How does an antibody grip a helical surface where greasy side chains lie among charged ones? Covering hydrocarbon is generally rewarded, but taking water away from a charge has a price. That was the problem posed by our target, a helix-turn-helix protein from Pedobacter africanus.

The target sequence was: MRIVLTQIENTYDLELMEQQFYTELGIAIRSHRRSKNLSQDYMAKKLNISQTAYSKIEAGKSGFSAFRLRHIFKLLGIDPRIIIAPILEG

The starting antibody Fv was: VH: QVQLVQSGAEVKKPGSSVKVSCKASGGNFNSYTFSWVRQAPGQGLEWMGRIIPYLDYSNYAQKFQGRVTITADKSTSTAYMELSSLRSEDTAVYYCARAEYNLFFFFNIGKGEVWGQGTAVTVSS VL: DIQMTQSPSSLSASVGDRVTITCRASQSVSRFLSWYQQKPGKAPKLLIYAASKLESGVPSRFSGSGSGTDFTLTITSLQPEDFATYYCQQYLITGSTFGQGTKVEIK

Backbone model:
């Protein structure tokens, strides 16, 4: 039974950590988009998704694939090392 | 060595506003988060809000939502906290604190954390 | 806002004692929890971040443990300079909250 309880606690922590990750990432994406004076609609069109789906990404309410993340970073000129360095140090 | 120097003590009347400054020396201003924390006489610490200048993101405790505004001026390396509609219960020492920011600062929050000296704000009629 | 409840509100202890302070969150904060020490007239000083990581320059007699909702600060051998008030703080990106504090007094 201890293994089951430990697994439940780890799963809950992982979900919260994931939510924090996507929330902060969404905020960073929004900041870079605004600095380039680009609209959410422009980003959505370039990614071939709805504006509503894009808005959820910036709000941290939607997960997305590593491939989509790479595309967003290329569109916004974001250096991917801003993600890797904190993860490796943390 | 990094220092945070806050503006001086203030005496205010109820209904007015106060704006406290927090000037950072040393380091890259955009590399940090800035938080504002107050402490009423004989009471505990109360988090008011924070700004993450790199992300152009700020958020506030529910209690202060609508009365507090936290801003940053990169050109002067200064963070600000403005509290409006002051009441006597807003009498407190107001602290700013700086911590290292990277994209996922929650794993590294507190690393190299520095606090200002505090600003006494007294609200009396 | 997430409520943070510390226990006890105060305690009396002697030099050399082992002191344990707890902090409970009203909902999970994972490991996003810090512990602070504050002496009268001074700004708070960070002791522990990420629930268990010791800040640079903090003596190894301080330790933190816990995850989720239940957290503990332990001082394994209380020193004269450790008489102070201690606070926990959760720091999720959506907002932060301090506990009410625990005053550690000399017996």
């Amino acid at each position: 039974m201890r293994i089951v309880l430990t697994q439940i606690e780890n799963t809950y922590d992982l979900e919260l950590m994931e939510q924090q990750f996507y929330t902060e990432l969404g905020i960073a994406i929004r900041s870079h988009r605004r600095s380039k004076n680009l609209s959410q609609d422009y980003m959505a069109k370039k990614l071939n998704i709805s504006q509503t789906a894009y808005s959820k990404i910036e709000a941290g309410k939607s997960g997305f694939s590593a491939f989509r993340l790479r595309h967003i970073f290329k569109l916004l000129g974001i250096d991917p090392r801003i993600i890797i360095a904190p993860i490796l140090e943390g | 060595q990094v220092q945070l120097v806050q503006s001086g003590a203030e005496v205010k009347k109820p209904g007015s506003s106060v704006k406290v400054s927090c000037k950072a020396s040393g380091g890259n201003f955009n590399s940090y988060t800035f938080s504002w924390v107050r402490q009423a006489p004989g009471q505990g610490l109360e988090w008011m809000g924070r700004i993450i200048p790199y992300l152009d993101y700020s958020n506030y405790a529910q209690k202060f939502q609508g009365r507090v505004t936290i801003t940053a001026d990169k050109s002067t390396s200064t963070a600000y906290m403005e509290l409006s509609s002051l009441r006597s219960e807003d009498t407190a020492v107001y602290y700013c604190a700086r911590a290292e920011y990277n994209l996922f600062f929650f794993f590294n929050i507190g690393k190299g954390e520095v606090w200002g000296q505090g600003t006494a704000v007294t609200v009396s009629s | 806002d997430i409520q943070m409840t510390q226990s006890p509100s105060s305690l009396s202890a002697s030099v050399g004692d082992r002191v344990t302070i707890t902090c409970r969150a009203s909902q999970s904060v994972s490991r996003f929890l810090s512990w602070y020490q504050q002496k009268p007239g001074k700004a708070p000083k960070l002791l522990i971040y990420a629930a268990s990581k010791l800040e640079s320059g903090v003596p190894s007699r301080f330790s933190g443990s816990g995850s989720g909702t239940d957290f503990t600060l332990t001082i394994t051998s209380l020193q004269p300079e450790d008489f102070a008030t201690y606070y926990c703080q959760q720091y999720l990106i959506t907002g932060s909250t301090f506990g009410q504090g625990t005053k550690v007094e000399i017996k």

Residues are numbered sequentially along each chain, not by an antibody convention. Nothing was measured at the bench; all structures and binding effects were computed. Each variant was built on the best design so far, the baseline, and compared with it.

When the binder took on heavy-chain L55N, its predicted engagement with the target was severely impaired. Leu55, in CDR-H2, had rested on the target's Ile27 and Ala28. Asparagine could not be placed reliably, but a polar amide was presumably a poor cover for that hydrocarbon patch.

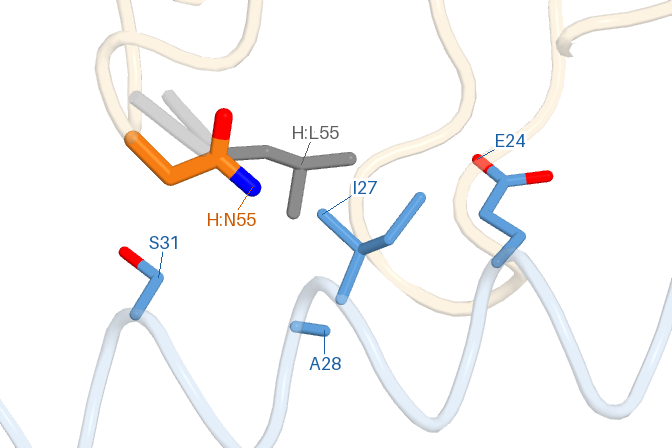
Heavy-chain L55N, laid onto the earlier pose near target Ile27 and Ala28, with the old side chain gray, the new orange and target residues blue. Each close-up shows one of several predicted models, with close polar atoms joined by dashes; some don't hold up in repeat predictions, and the text doesn't count them.

Heavy-chain N102R, placed in the baseline, seemed favorable to predicted binding. In CDR-H3, Asn102 had lain against the target's Pro86. Arginine, long and positive, formed a salt bridge with target Glu89, a plausible source of the gain, while heavy-chain Phe106 picked up target Phe21. The change was carried forward.

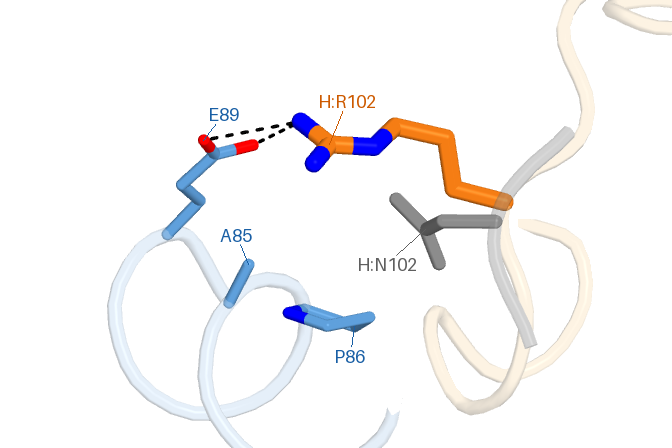
Heavy-chain N102R near target Ala85, Pro86 and Glu89.

Heavy-chain F106L brought essentially no change in modelled binding. The ring had contacted the target's Met17 and Phe21, whereas leucine only grazed Glu24. The contacts did not explain why that loss cost so little. Phe106 stayed.

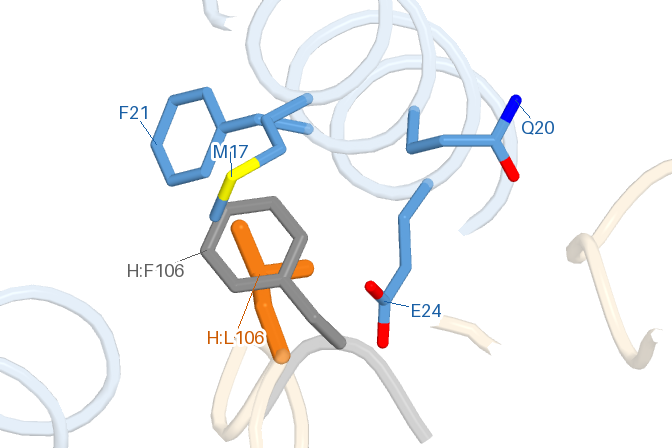
Heavy-chain F106L near target Met17, Phe21 and Glu24.

For the heavy-chain F104E variant, predicted affinity declined. Phe104 had nestled among the target's Phe21, Glu24, Leu25, Ile83 and Pro86, with a backbone hydrogen bond to Glu24. Glutamate kept only Pro86, and heavy-chain Phe105 lost target Glu89. A carboxylate probably suited neither the greasy pocket nor its acidic rim.

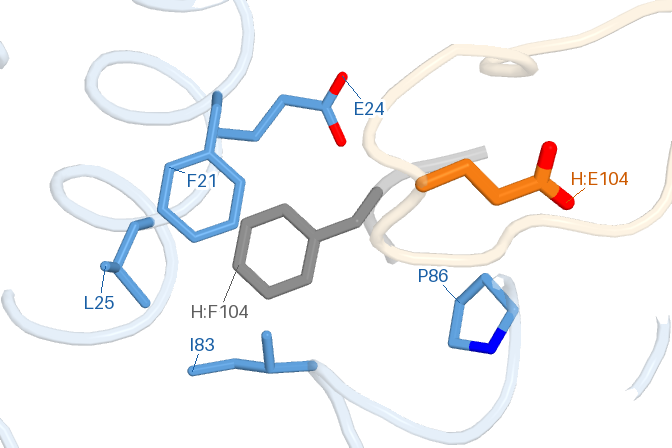
Heavy-chain F104E near target Phe21, Glu24, Leu25, Ile83 and Pro86.

The heavy-chain L103F variant was predicted to bind about as well as the baseline. Leucine had touched the target's Glu24, Ala28 and Ile82; phenylalanine gave up Ala28 but added Phe21, Leu25 and Ile83. Heavy-chain Phe105 gained a backbone hydrogen bond to target Glu24, while other contacts slipped, including heavy-chain Phe104 against that same glutamate. Gains and losses apparently cancelled, and Leu103 remained.

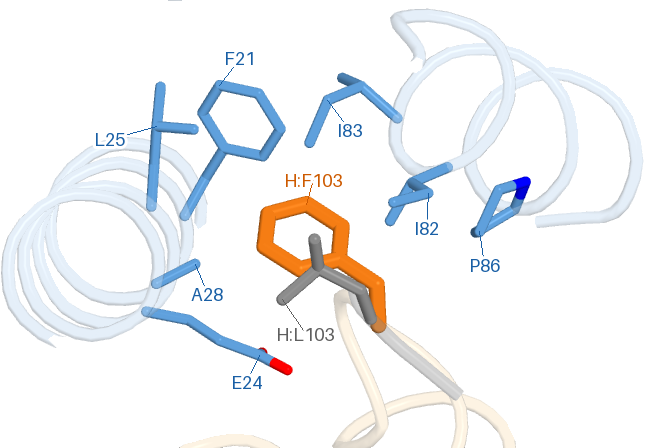
Heavy-chain L103F near target Phe21, Leu25, Ala28, Ile82 and Ile83.

The computed effect of heavy-chain L55Y was an improvement. Tyrosine still covered the target's Ile27 and Ala28, and it lay against Ser31, where leucine had made a backbone hydrogen bond. A broad ring may have covered this patch better than either leucine or asparagine. This became the baseline.

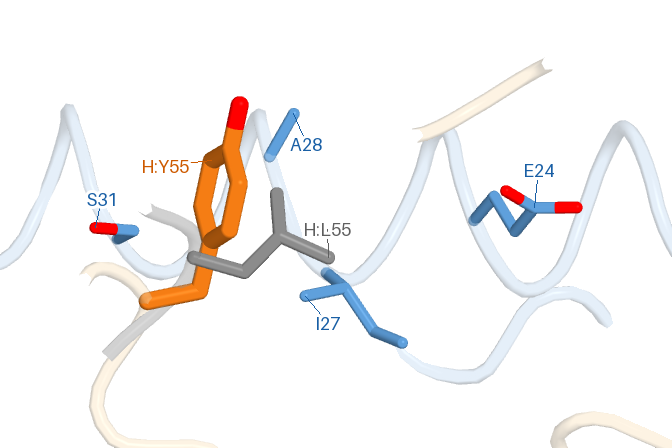
Heavy-chain L55Y near target Ile27, Ala28 and Ser31.

With heavy-chain Y57E, F105T and F107L and light-chain L92I together, predicted engagement was impaired. Heavy-chain Glu57 kept target Ile27 and added salt bridges to Arg30 and Arg34. But Thr105 only brushed target Pro86, where phenylalanine had contacted both Pro86 and Glu89, and Leu107 let go of target Met17. Light-chain Ile92 held target Leu16 but lost Gln20. The missing packing may have outweighed the new charge pairs, though no change was tested alone.

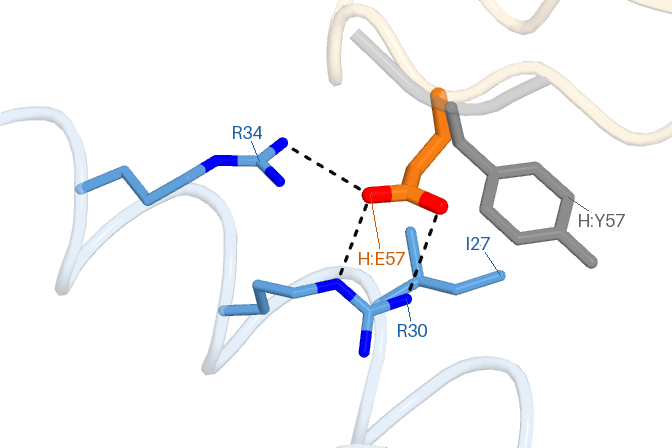
Heavy-chain Y57E near target Ile27, Arg30 and Arg34.

Light-chain S30R appeared strongly unfavorable to modelled binding. This CDR-L1 serine had sat against the target's Leu16; arginine met Asp13 and Met17 instead, without forming a salt bridge. Heavy-chain Phe107 and light-chain Phe32 both lost target Met17, and heavy-chain Arg102 lost its bridge to target Glu89. Bulk at this edge seemed to disturb the wider interface.

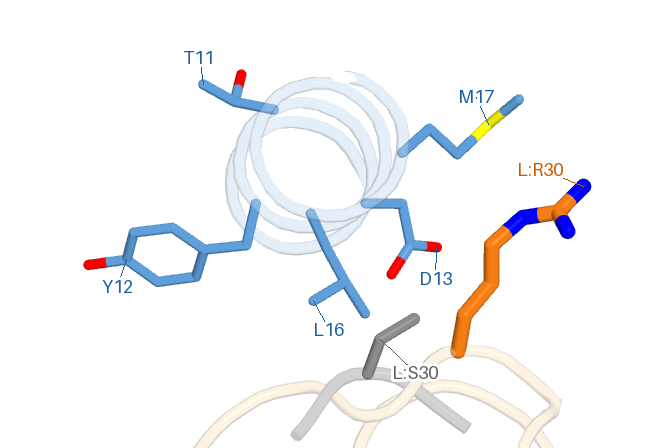
Light-chain S30R near target Asp13, Leu16 and Met17.

Heavy-chain F107W left predicted binding about level with the baseline. Either ring lay on the target's Met17, whose flexible sulfur-bearing chain generally suits aromatic partners. Light-chain Ile93 gained target Glu24, while light-chain Phe32 lost target Gln20. The larger ring offered no evident advantage, so Phe107 was kept.

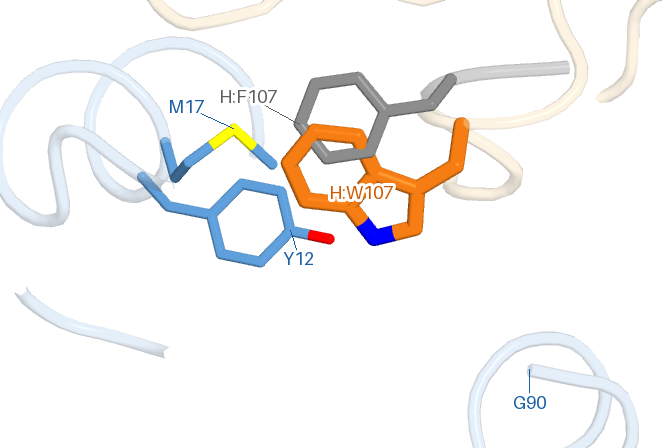
Heavy-chain F107W near target Tyr12 and Met17.

For the light-chain S30T variant, computed affinity fell. Threonine retained the target's Leu16 and added Asp13 and Met17, while across the interface heavy-chain Phe105 lost target Glu89. So more contact did not mean a better design. Taken with arginine, this suggested that even an extra methyl group was awkward here.

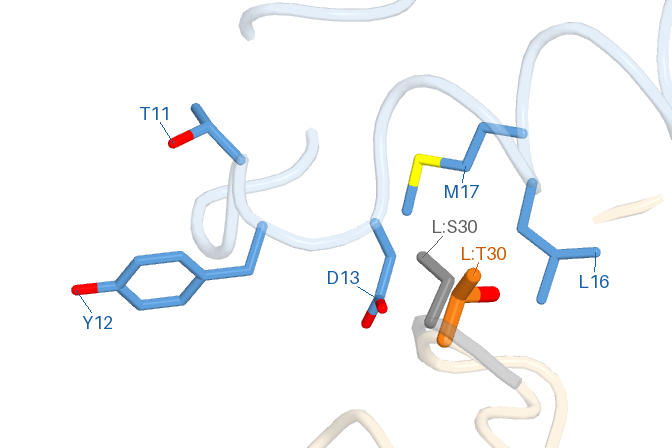
Light-chain S30T near target Asp13, Leu16 and Met17.

The variant combining heavy-chain Y101L, F104L and F105W with light-chain T94D was predicted to be a weaker binder. On the heavy chain, Leu101 lost tyrosine's hydrogen bond to target Glu24. Leu104 kept its backbone bond and reached target Ile87, but gave up Leu25, Ile82 and Ile83. Trp105 moved from target Pro86 and Glu89 to Met17. Light-chain position 94 made only glancing contact either way. Any of the heavy-chain changes could have accounted for the decline.

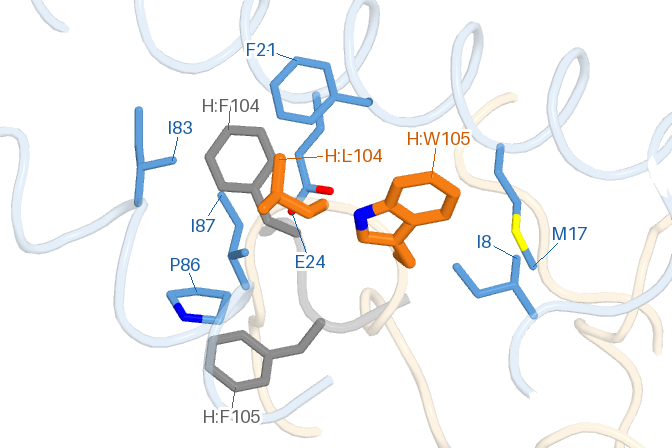
Heavy-chain F104L and F105W near target Met17, Phe21, Ile83, Pro86 and Ile87.

The modelled effect of heavy-chain Y55F, E100K and I109Y with light-chain V29L was an improvement. Heavy-chain Phe55 covered the same target residues as tyrosine, Ile27, Ala28 and Ser31, so the hydroxyl looked dispensable. Heavy-chain positions 100 and 109 had no persistent contact before or after, and light-chain position 29 still just skimmed target Leu16. Heavy-chain Tyr101 gained packing against target Glu24, while heavy-chain Phe104 lost target Pro86. These contacts offered no clear explanation, but all four changes went forward.

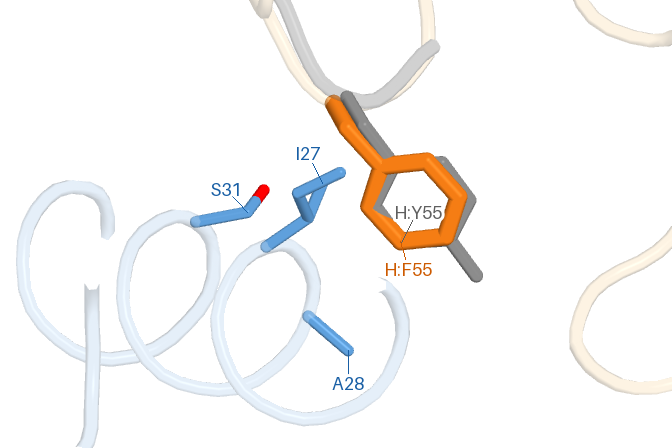
Heavy-chain Y55F near target Ile27, Ala28 and Ser31.

When the binder took on the light-chain reversal L29V, its predicted engagement was preserved. Both side chains hardly reached the target's Leu16. The preceding gain therefore probably came from somewhere among the heavy-chain changes. The baseline kept Leu29.

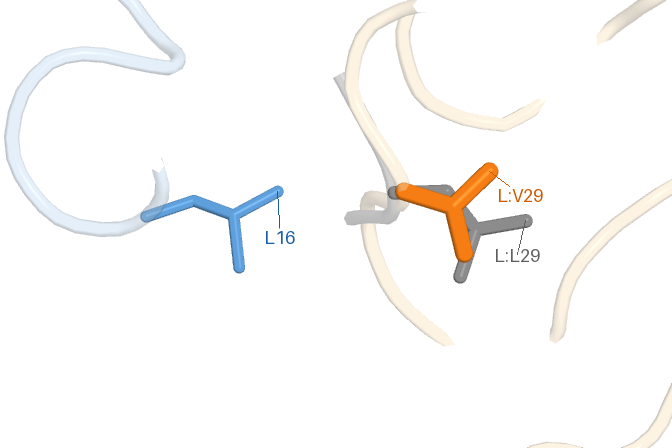
Light-chain L29V near target Leu16.

Heavy-chain F55L, L103Y and F107L, placed in the baseline with light-chain S30I, seemed highly unfavorable to predicted binding. Heavy-chain Leu55 lost target Ala28, though it regained a backbone hydrogen bond to Ser31. Tyr103 traded target Glu24 for Ile82, and Leu107 left target Tyr12 and Met17. Light-chain Ile30 pressed on target Asp13, Leu16 and Met17, which serine had only brushed. The result fitted earlier hints about heavy-chain 55 and light-chain 30, without isolating either.

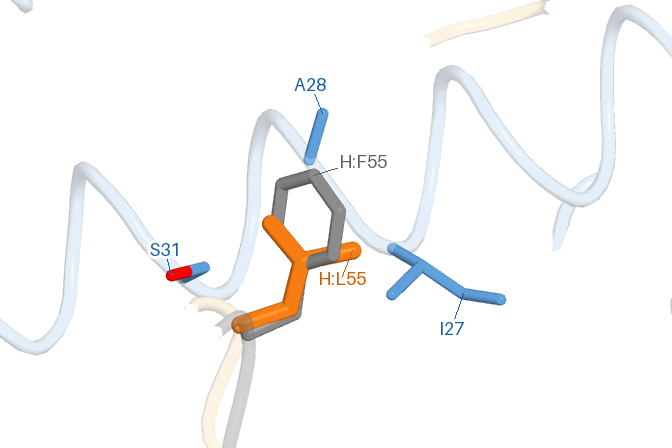
Heavy-chain F55L near target Ile27, Ala28 and Ser31.

Heavy-chain R102E, F104V, F105I and F107S together brought a large regression in modelled binding. Glu102 lost the salt bridge to target Glu89, as one would expect of like charges. Val104 kept target Phe21 but no longer reached Leu25, Ile82 or Ile83. Ile105 moved from around target Pro86 to Glu24 and Leu25, and Ser107 made no lasting contact. The pose shifted, and heavy-chain Phe106 lost target Met17, Gln20 and Phe21. Removing three rings and reversing a charge probably undermined the whole loop's fit.

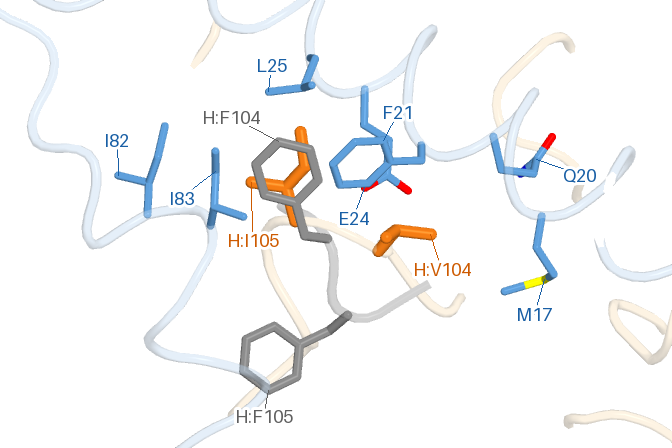
Heavy-chain F104V and F105I near target Phe21, Glu24, Leu25, Ile82 and Ile83.

For the variant with heavy-chain R102M, F104V and F107N and light-chain L92R, predicted affinity dropped sharply. Heavy-chain Met102 lay on target Pro86 without the Glu89 bridge, Val104 retained only target Ile83, and Asn107 came away from target Tyr12 and Met17. Light-chain Arg92 kept target Leu16 but lost Gln20. Again the pose moved, and heavy-chain Asp56 lost its salt bridge to target Arg34. The individual costs could not be separated.

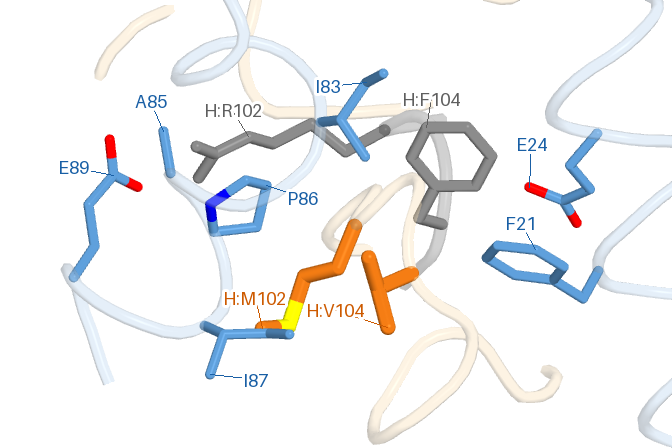
Heavy-chain F104V and R102M near target Phe21, Ile83, Pro86 and Glu89.

The best design thus carried heavy-chain L55F, E100K, N102R and I109Y with light-chain V29L. It was predicted to bind far better than the start, with a confidently modelled interface.

Its sequence was: VH: QVQLVQSGAEVKKPGSSVKVSCKASGGNFNSYTFSWVRQAPGQGLEWMGRIIPYFDYSNYAQKFQGRVTITADKSTSTAYMELSSLRSEDTAVYYCARAKYRLFFFFNYGKGEVWGQGTAVTVSS VL: DIQMTQSPSSLSASVGDRVTITCRASQSLSRFLSWYQQKPGKAPKLLIYAASKLESGVPSRFSGSGSGTDFTLTITSLQPEDFATYYCQQYLITGSTFGQGTKVEIK

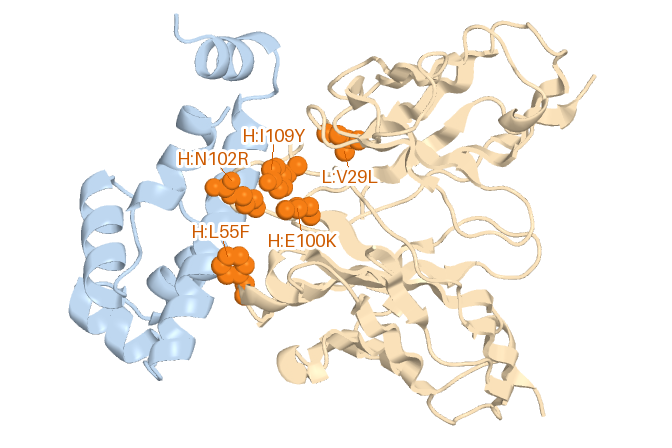
The whole final complex, with the target pale blue, the binder pale orange and side chains differing from the start as orange spheres.

So what did this target want? On the heavy chain, the predictions favored phenylalanine at 104, set among the target's Phe21, Leu25, Ile82 and Ile83; an aromatic ring at 55, over target Ile27 and Ala28; and arginine at 102, paired with target Glu89. Leucine or phenylalanine served at 103 and 106, and phenylalanine or tryptophan at 107, against target Met17. Tyr101 and Phe105 looked worth keeping, though they were only ever replaced in groups.

On the light chain, the predictions favored a small serine at 30, with Phe32, Leu92 and Ile93 lying around target Gln20. They argued against bulk at light-chain 30, a small polar amide at heavy-chain 55, a negative charge at heavy-chain 104, and stripping several rings from CDR-H3 at once.